# Editing a minibinder against riboflavin synthase

Target, riboflavin synthase: MFTGIVEEIGTVETLAEVAGGWSLTVQATTVLEHTRLGDSLAINGACLTVTNLTDHSFTVGLSPETLRRTNLGDLKPGDGVNLERSLALNGRLGGHFVQGHIDGTGVVRAFHPEGDSLWVAVAAPAALLRYIVPKGYIAVDGTSLTVVDVLDDAFTFMLVAYTQQHITLPRKSIGSRVNLEVDMLSKYVEKFMHEGNYGNRQR

Starting binder: SEEEIKKIAKEVEELIKEIRKKLKELGGSDEPGRELLEMYAELFREYRGNEDILKTIKKDLTKFLEIVEEKQQ

This is the structural model for those sequences.
Amino acid sequence: MFTGIVEEIGTVETLAEVAGGWSLTVQATTVLEHTRLGDSLAINGACLTVTNLTDHSFTVGLSPETLRRTNLGDLKPGDGVNLERSLALNGRLGGHFVQGHIDGTGVVRAFHPEGDSLWVAVAAPAALLRYIVPKGYIAVDGTSLTVVDVLDDAFTFMLVAYTQQHITLPRKSIGSRVNLEVDMLSKYVEKFMHEGNYGNRQR
Amino acid sequence: SEEEIKKIAKEVEELIKEIRKKLKELGGSDEPGRELLEMYAELFREYRGNEDILKTIKKDLTKFLEIVEEKQQ
């Protein structure tokens, strides 16, 4: 379980094919503290298991399906990635409940500065947009964000100056893929309300 | 405080029991509702000593109970 509060931007060292899969090695500092083999880390919001550690890096294994279904397949050496350690038993829930299970990808559509803040629009598949509501939560590359508007094929949110400095999203080009995890409460409530024949008019 | 944690934990237990009962009354077509409840039950077991997380679990389950009650009507 994660919170969607990015702790550090790591740097991709290698992404290489290995026997039966792929190996991703990331340079980091903060998230290595108290991290052990077999621990879970979120990388751009994807929950992955640590298989190797050094004083300044960690390694995870990736399936071919994970590479296709997430933006992790887009990574090159030198790229930044958002990192979060799993929520400690005595940890704080600074964002919302984030499983680290990517539901799909969106595409950066636009950036619009407003003072020190940054408006962002992300194009998303209809299959995900049905779970995205104004003032609800979403995780974008593992960052917990509050949705502002939902459009026919996109959603919007605002990044305050502090968040902009601590996540990769403002540095991405228009057209870049971002990992999306919809809020688990929103996803299951939508399915629950549409099971059987009862309508949603009173939500 | 340890006392406040115990109070919230008891409230969460009662919410889980009430929601589970009401989902059974709705019948087997409520599989998504049962799955959601079990996810929160797992979170409760893992984080039952954490006041901040318990408050969020309680808030979410309270909203879910309202939705379940609305569907019963």

The site has two main parts. A target helix presents M184, L185, Y188, V189, F192 and M193, with E195 just beyond it. Nearby, target loops offer the hydrophobic M1, L87, L89, L93 and F97, along with backbone groups available for hydrogen bonding. The binder has three helices and meets the site mostly through the second and third.

Structures and effects on binding are all computed here, not measured. Each step edits the running best, initially the starting binder. M1 and residues numbered above 73 belong to the target; all others named belong to the binder.

## Step 1: Y40R+D52T

Versus the running best, the Y40R+D52T variant is predicted to be a much weaker binder. In helix 2, Y40 lies against target F97 and M184, while D52 in helix 3 hydrogen-bonds to the backbone of target L93. The variant cannot be placed reliably, so its contacts are unknown. A charge beside hydrophobic residues may be costly, but either edit could be responsible. Neither is kept.

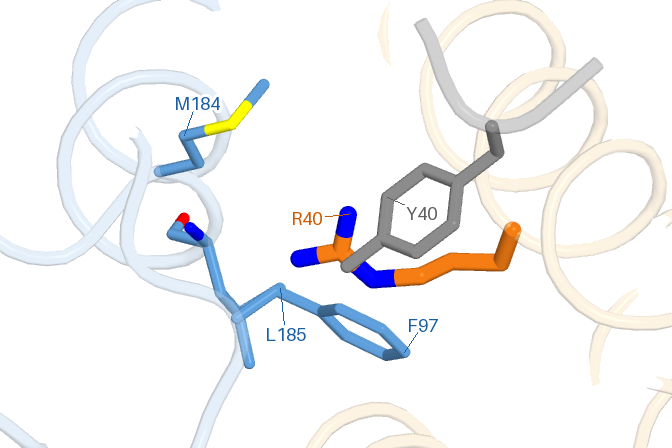
Y40R beside target F97, M184 and L185, with the old side chain gray, the new one orange and target residues blue. Each close-up shows one of several predicted models, with close polar atoms joined by dashes; the description keeps to bonds found in a majority of the models.

## Step 2: Y40I+E70F

After Y40I+E70F, the binder is expected to bind more loosely. The shorter I40 loses the tyrosine's contacts with target F97 and M184. Position 70, previously without a steady partner, now reaches target F192, apparently too little compensation. Elsewhere, binder L23 and L26 leave F192, and D30 moves from it to target Y188. The edits are dropped.

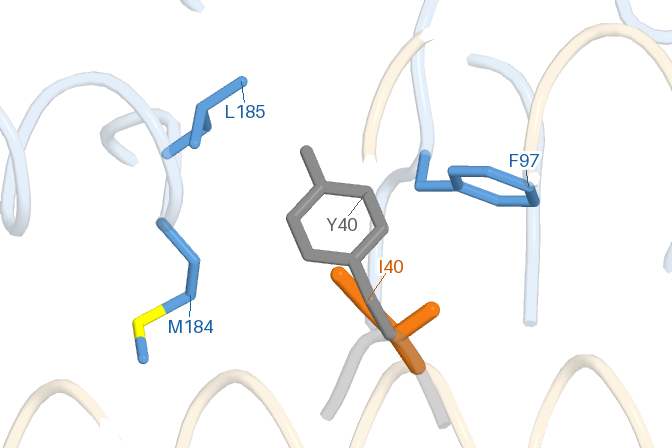
Y40I with target F97, M184 and L185.

## Step 3: I53L+I57W

I53L+I57W is predicted, relative to the running best, to be highly detrimental to binding the target. Both helix 3 isoleucines rest on target F97. Afterwards, L53 meets M1, L87 and L93 instead, W57 only grazes M1, and the binder shifts, releasing L23 and L26 from target F192. Tryptophan may be too bulky here, though its effect is not isolated. The starting binder stays.

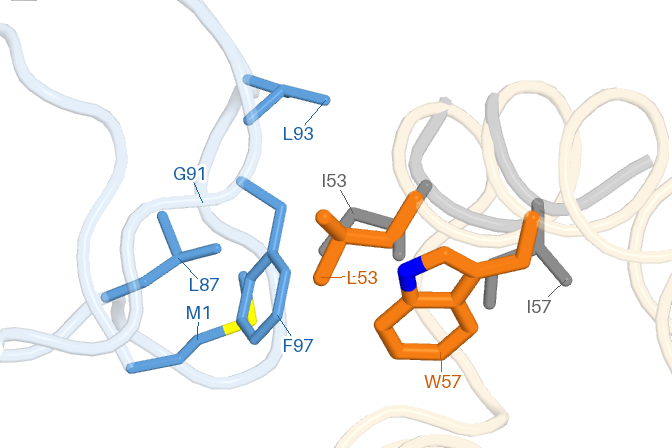
I53L+I57W among target M1, L87, L93 and F97.

## Step 4: Y40R+L43I

The Y40R+L43I variant is predicted to bind the target worse. R40 retains target F97 but loses M184, while I43 meets M1 and F97 as leucine does. Binder L23 and L26 again leave F192. Together with the earlier replacements, this suggests that a broad aromatic ring suits position 40. Both edits are discarded.

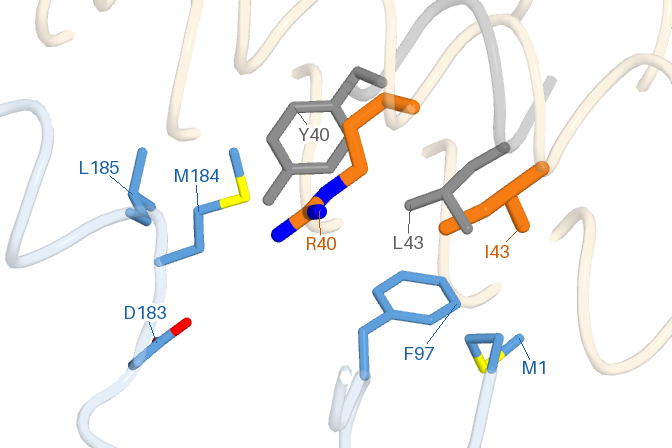
Y40R+L43I near target M1, F97, M184 and L185.

## Step 5: L26M+Y47I+D60M

Versus the running best, L26M+Y47I+D60M is expected to give a far weaker binder. Originally, L26 touches target F192, D60 touches L185, and Y47 lies across L87 and L89 while hydrogen-bonding to the L87 backbone. Isoleucine's side chain cannot make that bond, but without a dependable model of the complex, the cause remains open. The running best is unchanged.

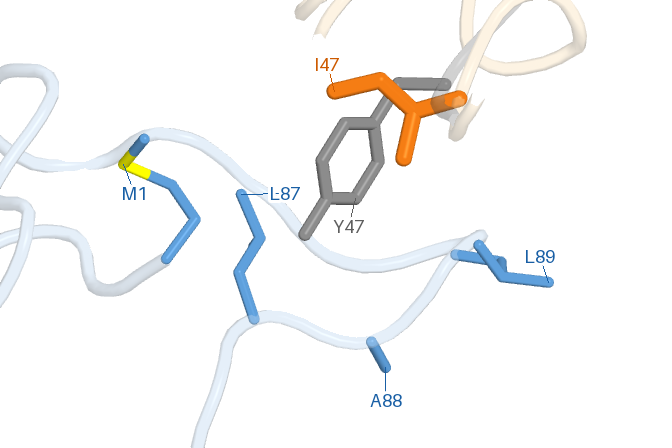
Y47I near target L87, A88 and L89, with the variant overlaid on the earlier pose.

## Step 6: P32A+I53V

After P32A+I53V, the binder is predicted to bind tighter. At the start of helix 2, A32 preserves proline's contacts with target K191 and F192 and adds a backbone hydrogen bond to E195. Unlike proline, alanine has a backbone NH to donate, which may explain the gain. The smaller V53 gives up target L87 but stays on F97. Both edits carry forward.

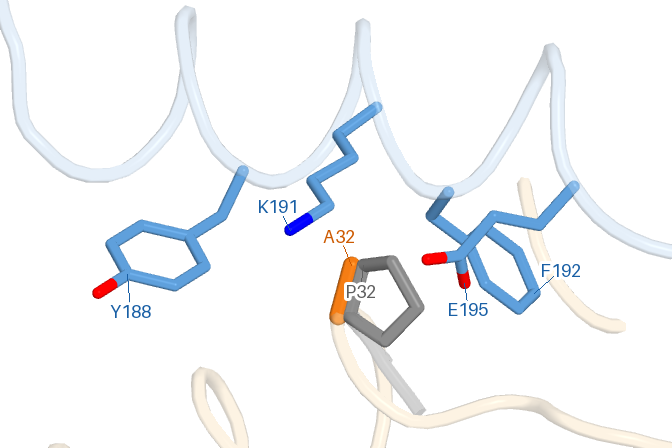
P32A with target Y188, K191, F192 and E195.

## Step 7: D52S+I67A

D52S+I67A is expected to benefit binding, relative to the running best. S52 keeps the hydrogen bond to the target L93 backbone without aspartate's charge. A67 only brushes target V189, F192 and M193, where isoleucine fits closely, but binder V53, K63 and E70 gain contacts with L93, L185 and M193 respectively. Less bulk may let helix 3 settle against the target. Both edits are kept.

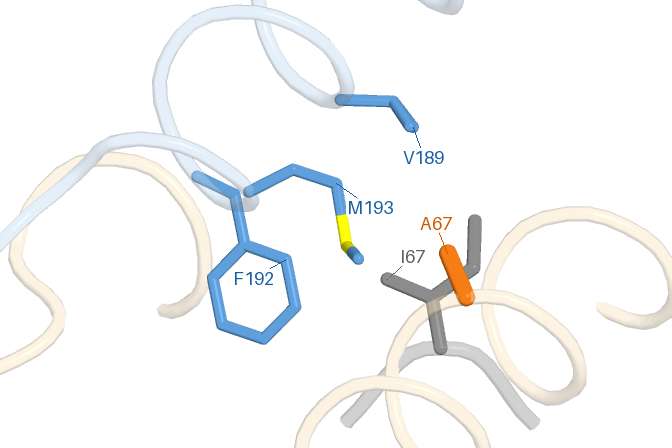
I67A facing target V189, F192 and M193.

## Step 8: K6R+E31K

The K6R+E31K variant is predicted to bind the target about equally well. Position 6 in helix 1 has no lasting target contact with either side chain. Loop residue E31 hydrogen-bonds through its backbone to target E195, whereas K31 makes only slight contact. That bond may matter little, or the charge reversal may offset its loss. The edits are not retained.

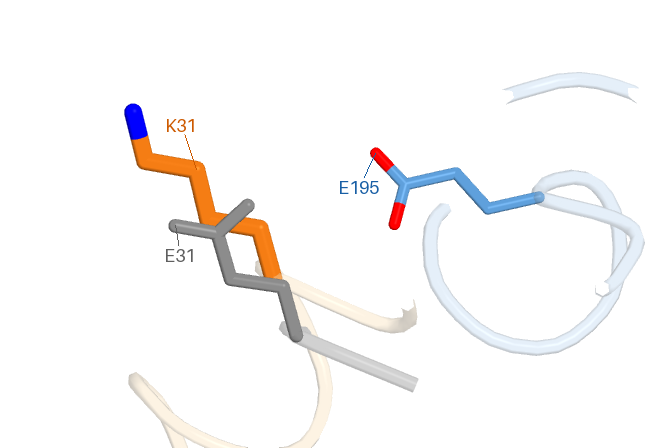
E31K beside target E195.

## Step 9: E31M+V53A

Versus the running best, the E31M+V53A variant is modelled as the weaker binder. M31 loses the backbone bond to target E195, and A53 scarcely reaches L93 and F97, both of which valine contacts. Since step 8 tolerates losing that bond, reduced hydrophobic packing at position 53 is the likelier cause. Neither edit is kept.

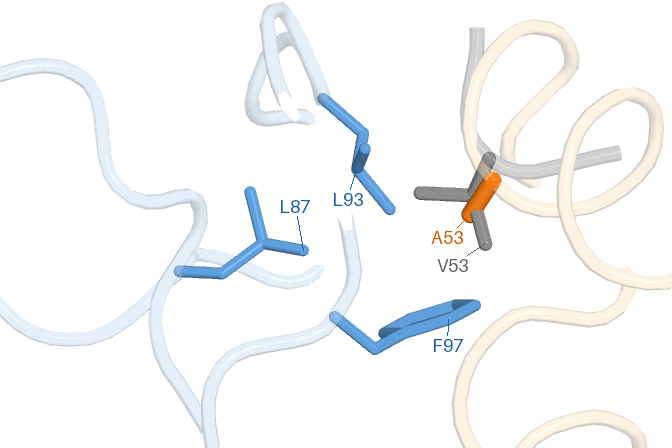
V53A with target L87, L93 and F97.

## Step 10: G33A+E46Q+K63I

After G33A+E46Q+K63I, the binder is predicted to bind more loosely. A33 gains contact with target Y188, Q46 remains at the edge of L89, and I63 meets L185 as lysine does. However, binder D30 and A32 lose F192, and E31 loses its bond to E195. The added methyl at position 33 may displace the start of helix 2. All three edits are dropped.

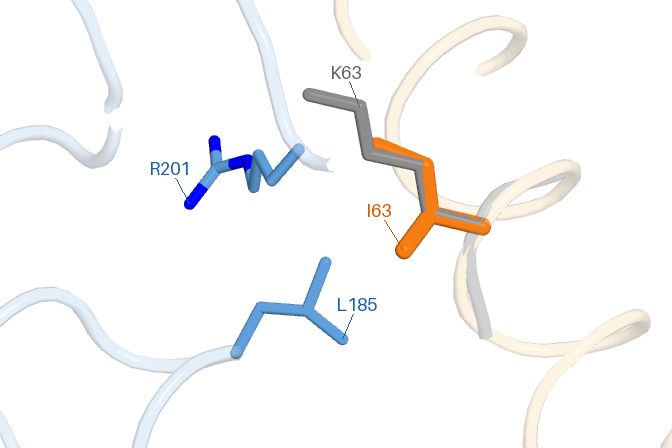
K63I near target L185 and R201, with the old binder overlaid on the new pose.

## Step 11: Y47H+K71F

Y47H+K71F is computed to be very detrimental to binding, relative to the running best. H47 still covers target L87 and L89, but its hydrogen bond moves from the L87 backbone to that of L89. F71 touches F192 and G196 yet cannot replace lysine's bonds to the F192 and E195 backbone. Binder L23 and L26 also leave F192. Disturbing polar anchors at both ends of the site plausibly explains the result, and the running best stays.

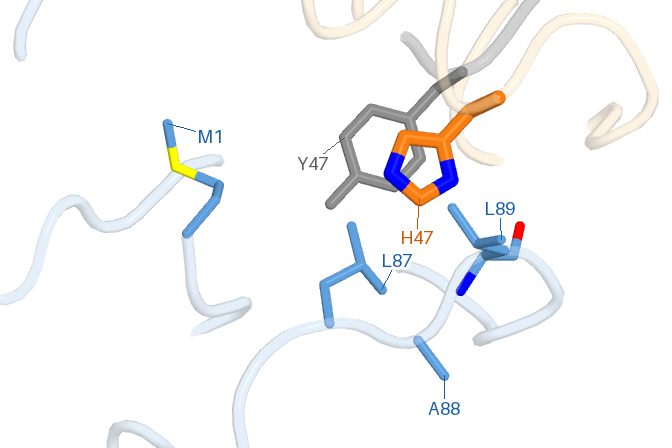
Y47H with target M1, L87, A88 and L89.

## Step 12: E31G+M39I+K63Y

The E31G+M39I+K63Y variant is expected to bind the target better. Y63 extends lysine's contact with target L185 to V189, and I39 retains M184 and Y188. G31 loses the backbone bond to E195 and V53 loses L93, but binder D30 no longer sits near the similarly charged E195. Wider hydrophobic coverage and reduced repulsion may both contribute. All three edits carry forward.

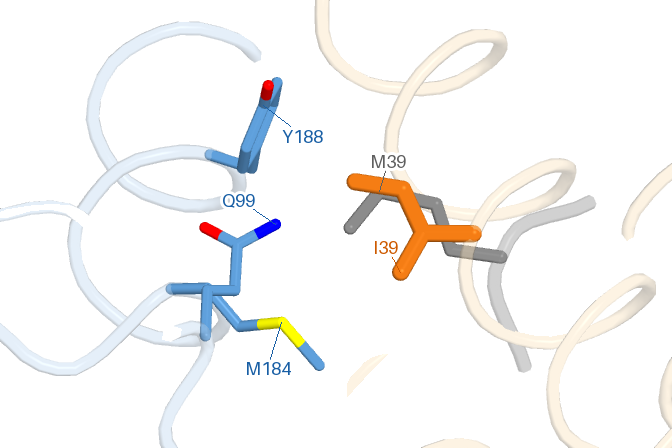
M39I with target Q99, M184 and Y188.

## Step 13: E25H+D60P+A67T

Versus the running best, the E25H+D60P+A67T variant is predicted to be a much weaker binder. Beforehand, E25 has no steady target partner, D60 rests on target L185, and A67 skims V189, F192 and M193. No trustworthy placement emerges for the variant. Proline in the middle of helix 3 may distort it, although contacts cannot confirm this. The edits are discarded.

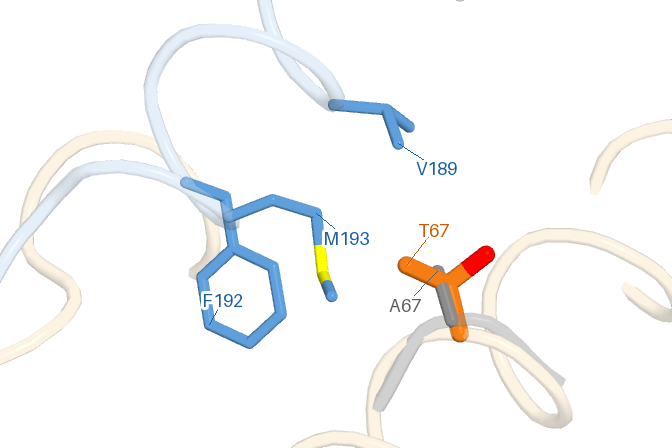
A67T near target V189, F192 and M193, with the variant overlaid on the earlier pose.

## Step 14: L23R+G28K+G31N

After L23R+G28K+G31N, the binder is expected to bind less tightly. R23 loses leucine's contact with target F192, position 28 stays off the interface, and N31 loses glycine's faint contact with E195. Reduced packing around F192 is a plausible cause, though replacing the glycines may also strain the binder's loop. None is kept.

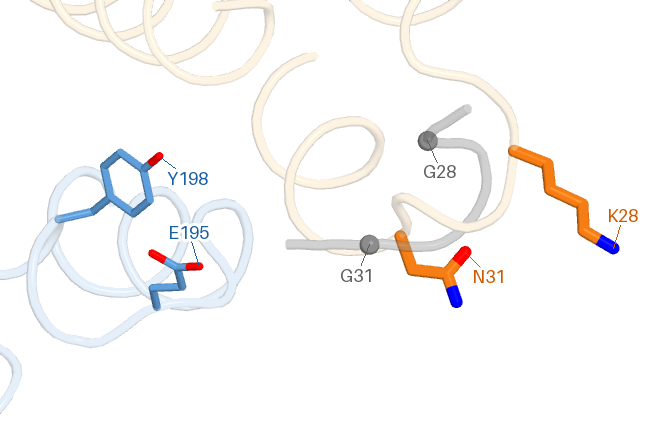
G28K+G31N with target E195 and Y198.

## Step 15: V68A+K71N

V68A+K71N is predicted, relative to the running best, to be strongly detrimental to binding. A68 leaves target F192 and only grazes Y188. The shorter N71 still touches F192 but loses M193 and the bonds to the target backbone. The binder shifts, and L23 and L26 come off F192, suggesting that the end of helix 3 helps hold it in place. Both edits are dropped.

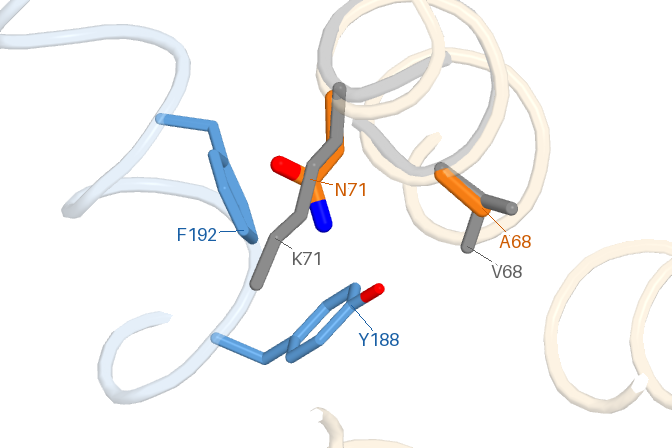
V68A+K71N near target Y188 and F192, with the old binder overlaid on the new pose.

## The final design

The overall best comes from step 12 and carries E31G+P32A+M39I+D52S+I53V+K63Y+I67A. It is predicted to bind far better than the starting binder, with a confidently modelled interface.

Final binder: SEEEIKKIAKEVEELIKEIRKKLKELGGSDGAGRELLEIYAELFREYRGNESVLKTIKKDLTYFLEAVEEKQQ

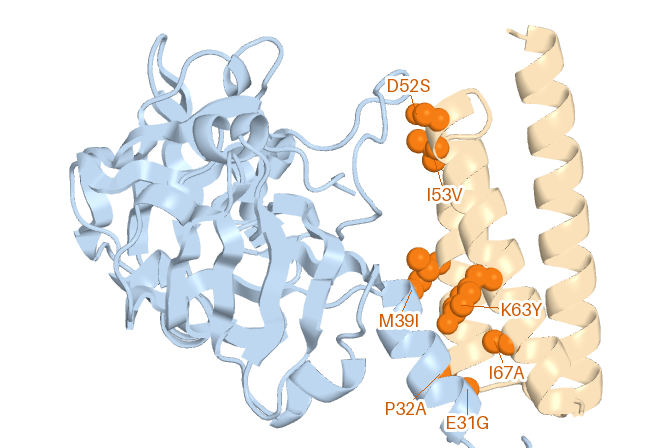
The final complex, with the target pale blue, the binder pale orange and side chains that differ from the start as orange spheres.

## What this target wants

The predictions favor hydrophobic cover around target F192 from binder L23, L26, A32, F64 and V68, and around target F97 from Y40, L43, V53, T56 and I57. Along the target helix, I39 covers M184 and Y188, and an aromatic residue at 63 spans L185 and V189, alongside a small residue at 67.

They also favor hydrogen bonds at both ends of the site: Y47, N50 and S52 to the target's loop backbone, the long K71 side chain to the F192 and E195 backbone, and the A32 backbone to E195.

Because every step combines edits, preferences at single positions remain inferences. With that caveat, the predictions argue against replacing Y40, Y47 or K71, charging position 23, shrinking 53 or 68 to alanine, enlarging 33 or 57, and putting proline inside helix 3.